The target was the regulatory protein RecX from Aeromicrobium.

Target sequence: MSPEELTSFAKEIVVRKLSERAHSRSDLAQALAKKQVPEGVVEATLDKFEVAGLIDDEEFARSWVQARQRGKGLSSRALAMELRRKGVDDEISKEVLSEIDPEAEVQAAHRLVQTKLRSMARFDDTTKIRRLTGMLARKGYSPQMAFDVVRQELGAEAQALDSM

Starting minibinder: DDDDEDRKEFFEFKRQMLEQFFEAAERYKKSGSGISAKDFVKEFRKFFEKEFKQFFDKVGLKNKNNKEVVRELRKFRKRFLRIDWEYLLDN

Modelled complex:
Amino acid sequence: MSPEELTSFAKEIVVRKLSERAHSRSDLAQALAKKQVPEGVVEATLDKFEVAGLIDDEEFARSWVQARQRGKGLSSRALAMELRRKGVDDEISKEVLSEIDPEAEVQAAHRLVQTKLRSMARFDDTTKIRRLTGMLARKGYSPQMAFDVVRQELGAEAQALDSM
Amino acid sequence: DDDDEDRKEFFEFKRQMLEQFFEAAERYKKSGSGISAKDFVKEFRKFFEKEFKQFFDKVGLKNKNNKEVVRELRKFRKRFLRIDWEYLLDN
Repeated sequence: MSPEELTSFAKEIVVRKLSERAHSRSDLAQALAKKQVPEGVVEATLDKFEVAGLIDDEEFARSWVQARQRGKGLSSRALAMELRRKGVDDEISKEVLSEIDPEAEVQAAHRLVQTKLRSMARFDDTTKIRRLTGMLARKGYSPQMAFDVVRQELGAEAQALDSM
Repeated sequence: DDDDEDRKEFFEFKRQMLEQFFEAAERYKKSGSGISAKDFVKEFRKFFEKEFKQFFDKVGLKNKNNKEVVRELRKFRKRFLRIDWEYLLDN
């Protein structure tokens, strides 16, 4: 392929990918490399799209955080690890994650526990505590927050039963 | 998930606008048109504004009490118009 043909090929792939969803620059570079586009052509193509603003890792990071927090209830720590795997610069990740409302993060942990508790009616409190704090730990919540959230939710469950 | 349908409509609109730009840009470059790149981009922005208004009105009617959907659409418009379309045309 001529350099012009490789450039047109790379542009077509990037346009198609960006039309499907947001991508980090790193995601697009990997997609082009899988199509065996030479690294020089990859970087030149992505530089053009980035200068124009069609590739924007800050915008990608904001979209990713919103979707993953809403859909999976991940903590900011877990979100930071995901963004690093997507090749987003750590300074961009720090800026985007600093915009998360701390109360929204706490409320997400509460919703995760509330939802899970609905399927745990037959377990004793010791088992509920262990499993629920483990679930929150896997989503990147600190041990302190995980325990506090679980304790509060189990207390609320106990009060609801007493009012029957 | 019900959010999947709204995301599909949004990305289909974005796809159409990107395709329209690159197809029209290719014709512009080949034709030896007498209009400037700046004027071409101005006309593309007018086209986008017209198409976005129709899309926004359609989606807004389905979600008229959903402030988050309206906010996300306005953010998209602002960001899309800030893209340096003239730079893309020239390069």

Every structure and binding outcome below was computed, and none was measured.

## Candidate 1

The binder's third helix took three substitutions: Glu68 to His, Lys75 to Arg and Arg79 to His. Glu68 and Arg79 had formed salt bridges with target Arg70 and Glu59, respectively, while Lys75 had no steady partner. The predicted outcome was improved binding, making this the best design so far.

His79 still lay against target Glu59 and hydrogen-bonded to target Asp56, perhaps a better fit for that acidic patch. His68 only grazed target Arg70, and Arg75 sat near the like-charged target Arg62, so the contacts did not fully explain the gain.

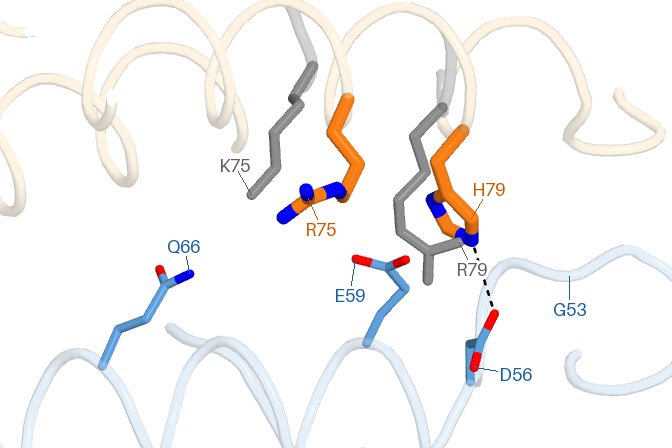
Arg79 to His and Lys75 to Arg, with old side chains in gray, new ones in orange, and target Gly53, Asp56, Glu59 and Gln66 in blue. The close-ups each come from a single predicted structure, whose polar contacts are dashed; the description keeps to bonds found in a majority of the models.

## Candidate 2

This candidate combined Arg15 to His, Tyr87 to Trp and Asn91 to Glu. Arg15 had rested on target Ser19, Tyr87 had covered target Lys48, Val51 and Ala52, and Asn91 had made a backbone hydrogen bond to target Lys11. What these did, basically, was sharply reduce predicted binding, so they were dropped.

No reliable placement emerged, leaving the cause open, though tryptophan may have been too bulky.

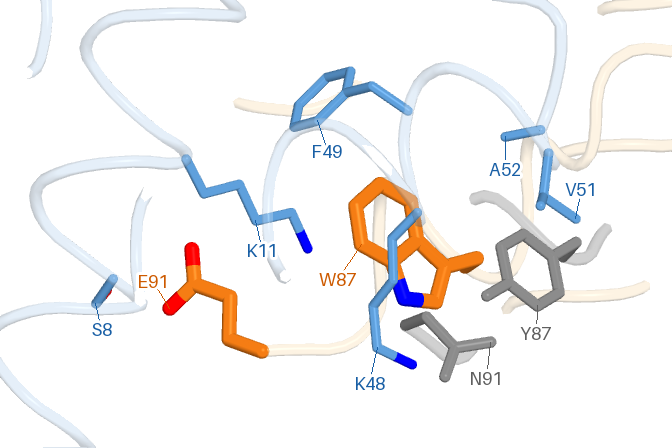
Tyr87 to Trp and Asn91 to Glu, with target Lys11, Lys48, Val51 and Ala52.

## Candidate 3

The binder's first helix received Asp3 to Glu and Leu18 to Ile. Asp3 had formed a salt bridge with target Arg70, and Leu18 had touched the target's own Leu18. Modelled binding afterward was weaker, and neither was kept.

Glu3 had no lasting contact, while Ile18 leaned on target Leu54. Losing the salt bridge was a plausible cause.

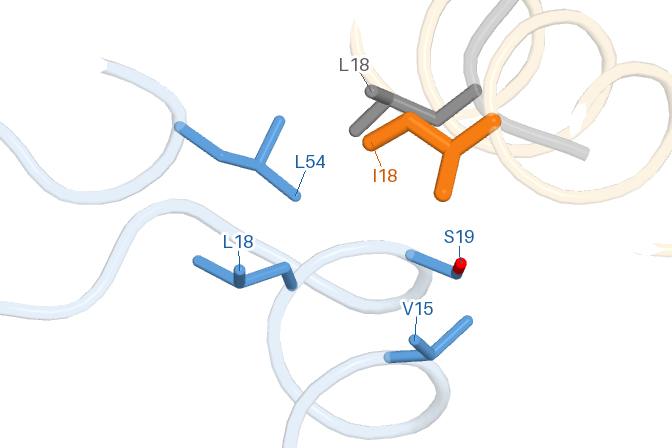
Binder Leu18 to Ile, with target Val15, Leu18, Ser19 and Leu54.

## Candidate 4

Two substitutions were made: Arg15 to Leu, at the contact with target Ser19, and Leu88 to Phe, where leucine had nestled against target Phe49, Ala52 and Leu54. The computed outcome was a steep decline, and both were discarded.

The binder could not be placed with confidence. A rigid ring may have fitted that hydrophobic patch poorly, or leucine may have been a poor neighbor for the polar serine.

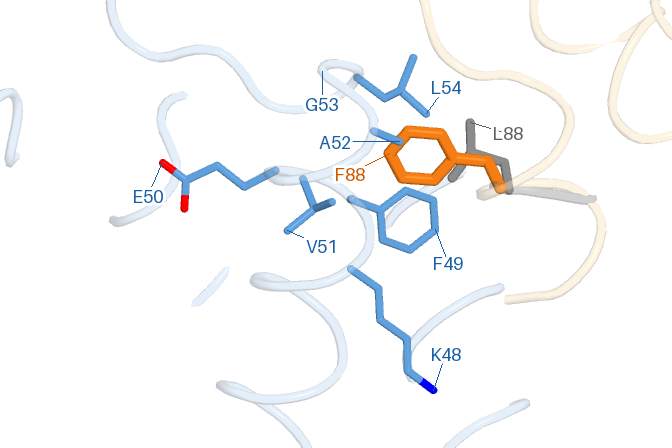
Leu88 to Phe, overlaid on the earlier pose, with target Phe49, Ala52 and Leu54.

## Candidate 5

Next came Arg7 to Met, Glu19 to Thr, Glu72 to Gly and Ile83 to Leu. Arg7 and Glu19 had brushed target Ala67 and Ser19, while Glu72 and Ile83 had pressed on target Gln66 and Leu54. Together they cut predicted binding heavily and were not retained.

The pose was uncertain. Glycine may have loosened the third helix, and leucine's different branching may have disturbed position 83.

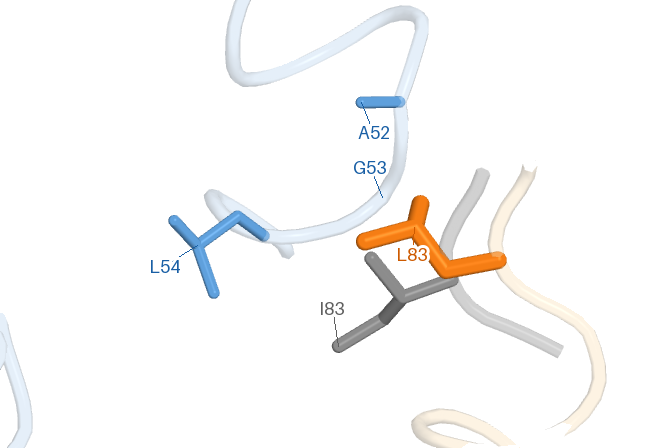
Ile83 to Leu, overlaid on the earlier pose, with target Ala52, Gly53 and Leu54.

## Candidate 6

This one carried Arg7 to Gln, Glu19 to Asp, Phe22 to Tyr and Leu88 to Gln. The first two positions had only light contacts. Phe22 had met target Val15 and Leu54, and Leu88 had filled the patch around target Phe49. Expected binding was much weaker, so the set was rejected.

No dependable complex was found. Adding polar groups at two greasy contacts was a likely problem, since burying them without partners is costly.

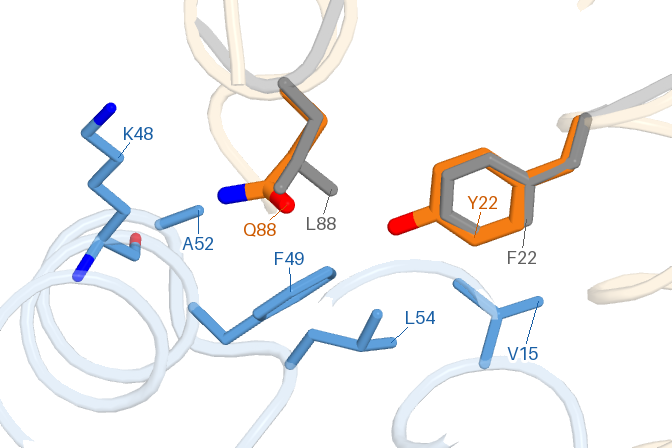
Leu88 to Gln and Phe22 to Tyr, overlaid on the earlier pose, with target Val15, Phe49, Ala52 and Leu54.

## Candidate 7

The substitutions were His79 to Phe, Ile83 to Val and Leu88 to Asn. His79 had engaged target Asp56 and Glu59, and the other two had shared target Leu54. The predicted outcome was a large decline, and none carried forward.

The model settled on no clear pose. Phenylalanine could not supply histidine's hydrogen bond, and asparagine probably suited the hydrophobic patch badly.

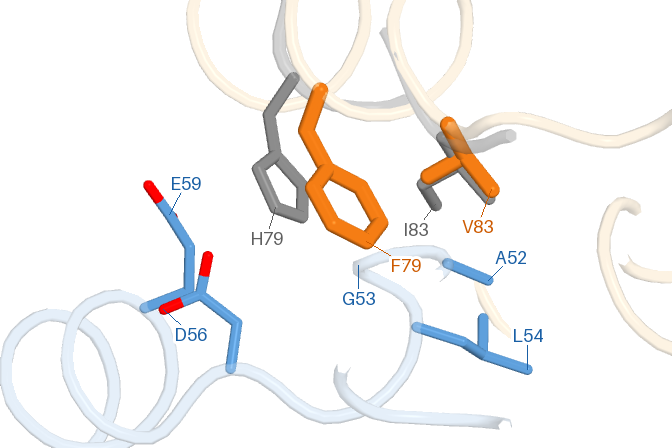
His79 to Phe and Ile83 to Val, overlaid on the earlier pose, with target Leu54, Asp56 and Glu59.

## Candidate 8

Here Arg15 to Gln and His79 to Phe joined Asp84 to Glu and Tyr87 to Lys. Arg15 had touched target Ser19, and His79 the acidic patch. Asp84 and Tyr87 had both gripped target Ala52, the former through a backbone hydrogen bond. The effect was to reduce modelled binding, so these were set aside.

The binder docked differently. Gln15 hydrogen-bonded to target Arg16, and Phe79 moved onto target Val15, Leu18 and Ser19. Glu84 scarcely reached target Ala52 and Lys87 held nothing, suggesting that the original anchor had given way.

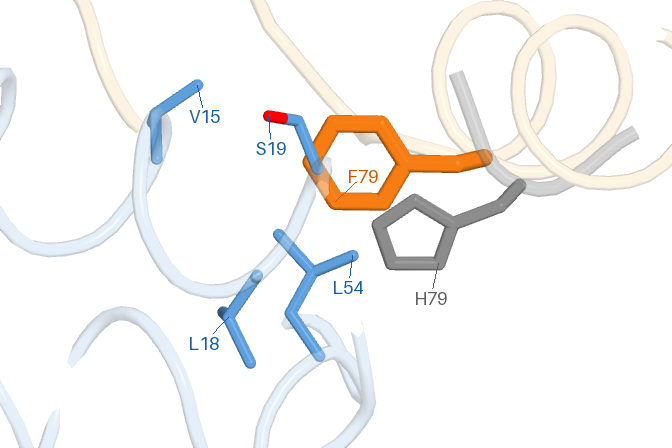
His79 to Phe, with the old binder overlaid on the new pose, beside target Val15, Leu18, Ser19 and Leu54.

## Candidate 9

This candidate had Arg15 to Gln, Ile83 to Thr, Leu88 to Ala and Asn91 to Trp. The old residues had contacted target Ser19, Leu54, the Phe49 patch and Lys11, respectively. Computed binding was far weaker, and all four were dropped.

There was no trustworthy pose, but threonine and alanine both offered less hydrophobic surface, which probably mattered around target Leu54.

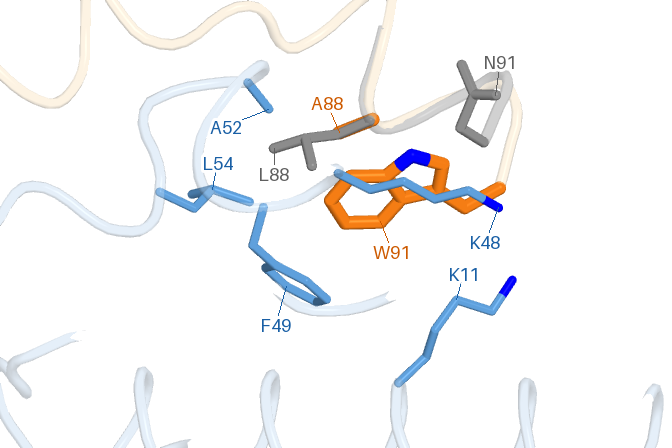
Asn91 to Trp and Leu88 to Ala, with target Lys11, Phe49, Ala52 and Leu54.

## Candidate 10

Lys14 to Arg and Arg71 to Glu altered two binder positions without regular target contacts. The predicted outcome was an improvement, and this became the best design so far.

Arg14 hydrogen-bonded to the backbone of target Leu18, while Glu71 stayed unengaged. Arginine's longer reach and extra hydrogen-bond donors offered a likely explanation, though the substitutions were not tested separately.

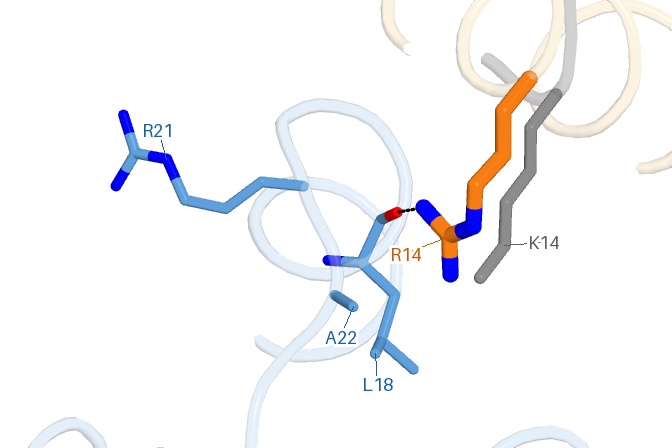
Lys14 to Arg, with target Leu18, Arg21 and Ala22.

## Candidate 11

The next set was Phe11 to Gln, Arg14 to Phe, Ile83 to Val and Asp84 to Tyr. Phe11 had skimmed target Ser63, and Ile83 had touched target Leu54. Arg14 and Asp84 had bonded to the target backbone at Leu18 and Ala52. These substitutions greatly reduced predicted binding and were discarded.

Docking was inconclusive. Phenylalanine could not replace arginine's hydrogen bond, and tyrosine may have distorted the binder's loop.

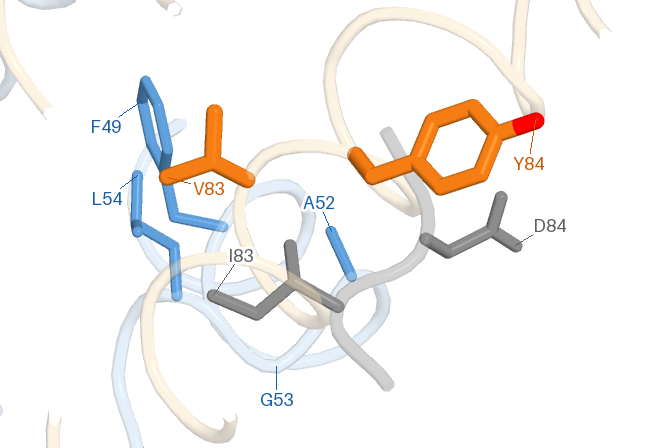
Asp84 to Tyr and Ile83 to Val, overlaid on the earlier pose, with target Phe49, Ala52, Gly53 and Leu54.

## Candidate 12

The first helix took Arg7 to Leu, Glu19 to Leu and Lys30 to Glu. Arg7 had lain against target Ala67, Glu19 had grazed target Ser19, and Lys30 had been free. Expected binding was about the same, so the best design so far stood.

Leu19 settled onto target Ser19 and Arg14 gained target Arg21. However, Leu7 lost contact, Glu30 made none, and His79 lost its bond to target Asp56. Gains and losses seemed to cancel.

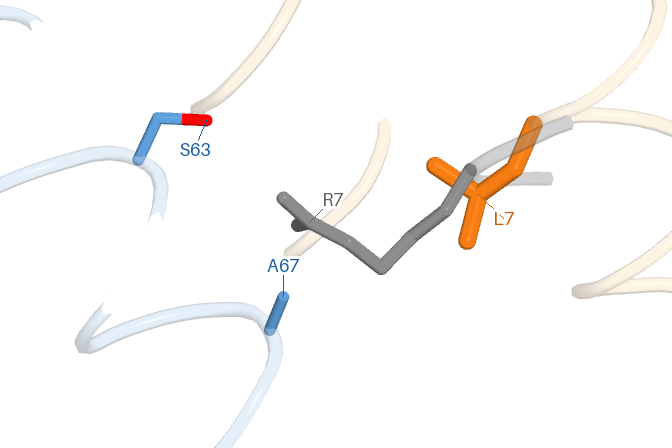
Arg7 to Leu, with target Ser63 and Ala67.

## Candidate 13

The binder received Phe11 to Ala, Ser31 to Gly and Phe55 to Leu. Only Phe11 had reached the target, lightly, at Ser63. The modelled outcome was better binding, giving a new best design so far.

Ala11 just brushed target Ser19, and the other two remained out of contact. Arg14 now lay against target Ser19 and Arg21, although His79 lost its bond to target Asp56. Removing a bulky ring may have let the first helix seat better.

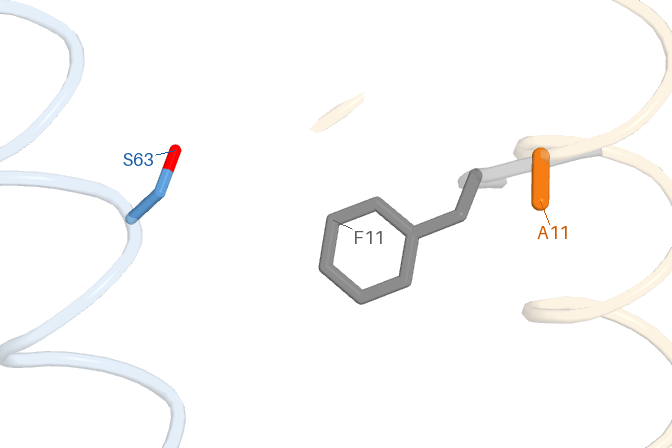
Phe11 to Ala, with target Ser63.

## Candidate 14

This candidate combined Asp2 to Glu, Leu18 to Ile, Phe56 to Leu and Ile83 to Val. Binder Leu18 had touched target Ser19 and Ile83 target Leu54, while the others had no steady partners. Together they boosted predicted binding and became the best design so far.

Ile18 kept target Ser19, and Val83 touched both target Ala52 and Leu54. Binder Arg15 gained a backbone hydrogen bond with target Ser19, Glu19 closed on that serine, and His79 reached target Leu54, suggesting a snugger fit. Ile18 and Val83 had both appeared in losing candidates, so their value probably depended on the accompanying substitutions.

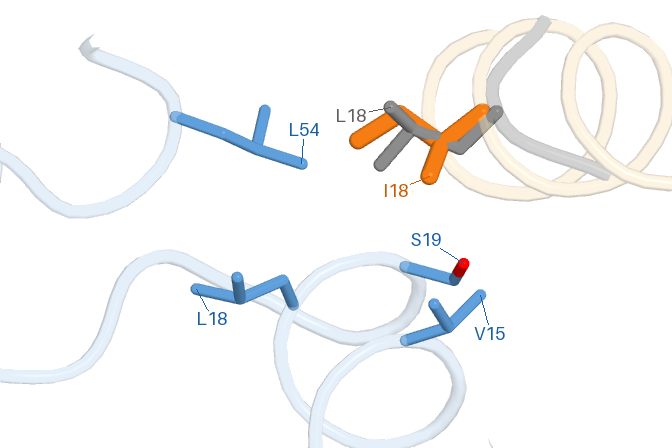
Binder Leu18 to Ile, with target Val15, Leu18, Ser19 and Leu54.

## Candidate 15

The substitutions were Glu19 to Gly, Arg75 to Gln and Val83 to Leu. Glu19 had rested on target Ser19, and Val83 on target Ala52 and Leu54. Arg75 had by now formed a salt bridge with target Glu59, touched target Arg62 and hydrogen-bonded to target Ser63 and Gln66. Computed binding was much weaker, and none was kept.

Gln75, shorter and uncharged, lost that whole network, and Gly19 hardly met the target. Leu83 shifted to target Gly53 and Leu54, apparently displacing His79 and Leu88, which both lost the latter contact.

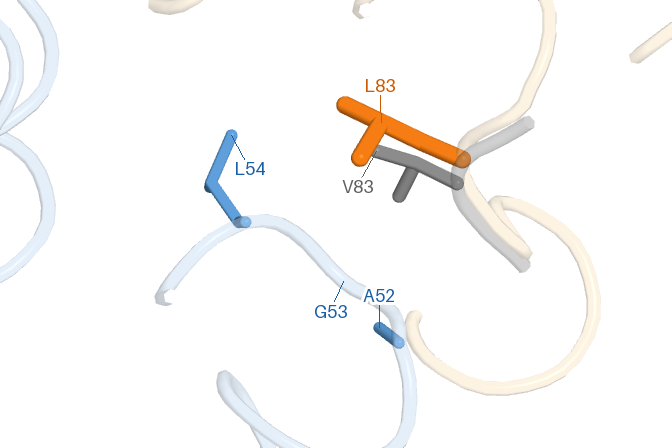
Val83 to Leu, with target Ala52, Gly53 and Leu54.

## Candidate 16

Two substitutions were made, Arg15 to Tyr and His79 to Asn. Arg15 had shared a backbone hydrogen bond with target Ser19. His79 had bonded to the backbone of target Gly53 while touching target Leu54 and Glu59. The predicted outcome was a decline, so both were dropped.

Tyr15 touched target Ser19 and Glu20 without the backbone bond. Asn79 hydrogen-bonded to target Glu59 but lost Gly53 and Leu54, and Arg75 slipped off target Arg62. Histidine's polar ring seemed better at spanning this mixed surface.

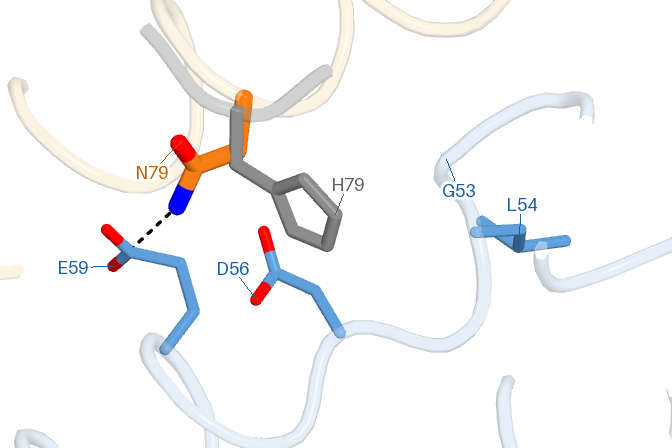
His79 to Asn, with target Gly53, Leu54, Asp56 and Glu59.

## The best design and what RecX favored

Candidate 14 was best overall, with the substitutions of candidates 1, 10 and 13 carried into it. It was predicted to bind far better than the start, with a confidently modelled interface.

Final sequence: DEDDEDRKEFAEFRRQMIEQFFEAAERYKKGGSGISAKDFVKEFRKFFEKEFKQLLDKVGLKNKNNKHVVEELRRFRKHFLRVDWEYLLDN

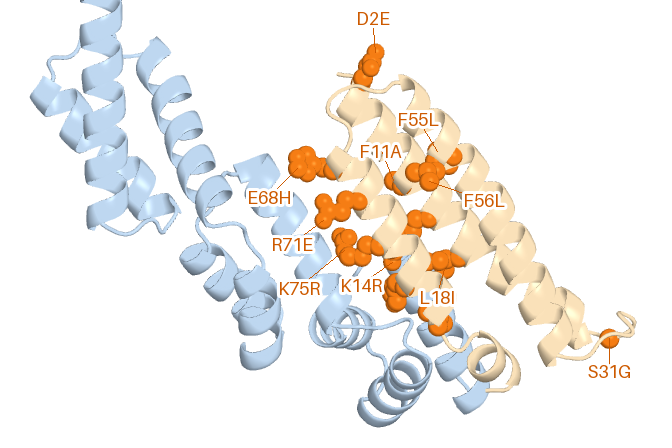
The whole final complex, with the target in pale blue, the binder in pale orange and side chains that differ from the start as orange spheres.

The predictions favored hydrophobic cover for the target's surface around Phe49, Ala52 and Leu54, supplied by binder Phe22, Val83, Trp85, Tyr87 and Leu88, with Asp84 adding a backbone hydrogen bond. Around target Glu59 they favored a long, positive Arg75 and the polar ring of His79, while binder Glu72 and Arg82 paired with target Arg70 and Asp56. Near target Ser19 they favored binder Arg14 and Arg15 for hydrogen bonds, Ile18 for packing, and a small residue at 11.

Since substitutions always came in groups, the warnings were patterns rather than proof. The predictions went against replacing binder Leu88 with anything aromatic, polar or tiny, exchanging Arg15 or His79, putting leucine at 83, or shortening the side chain at 19.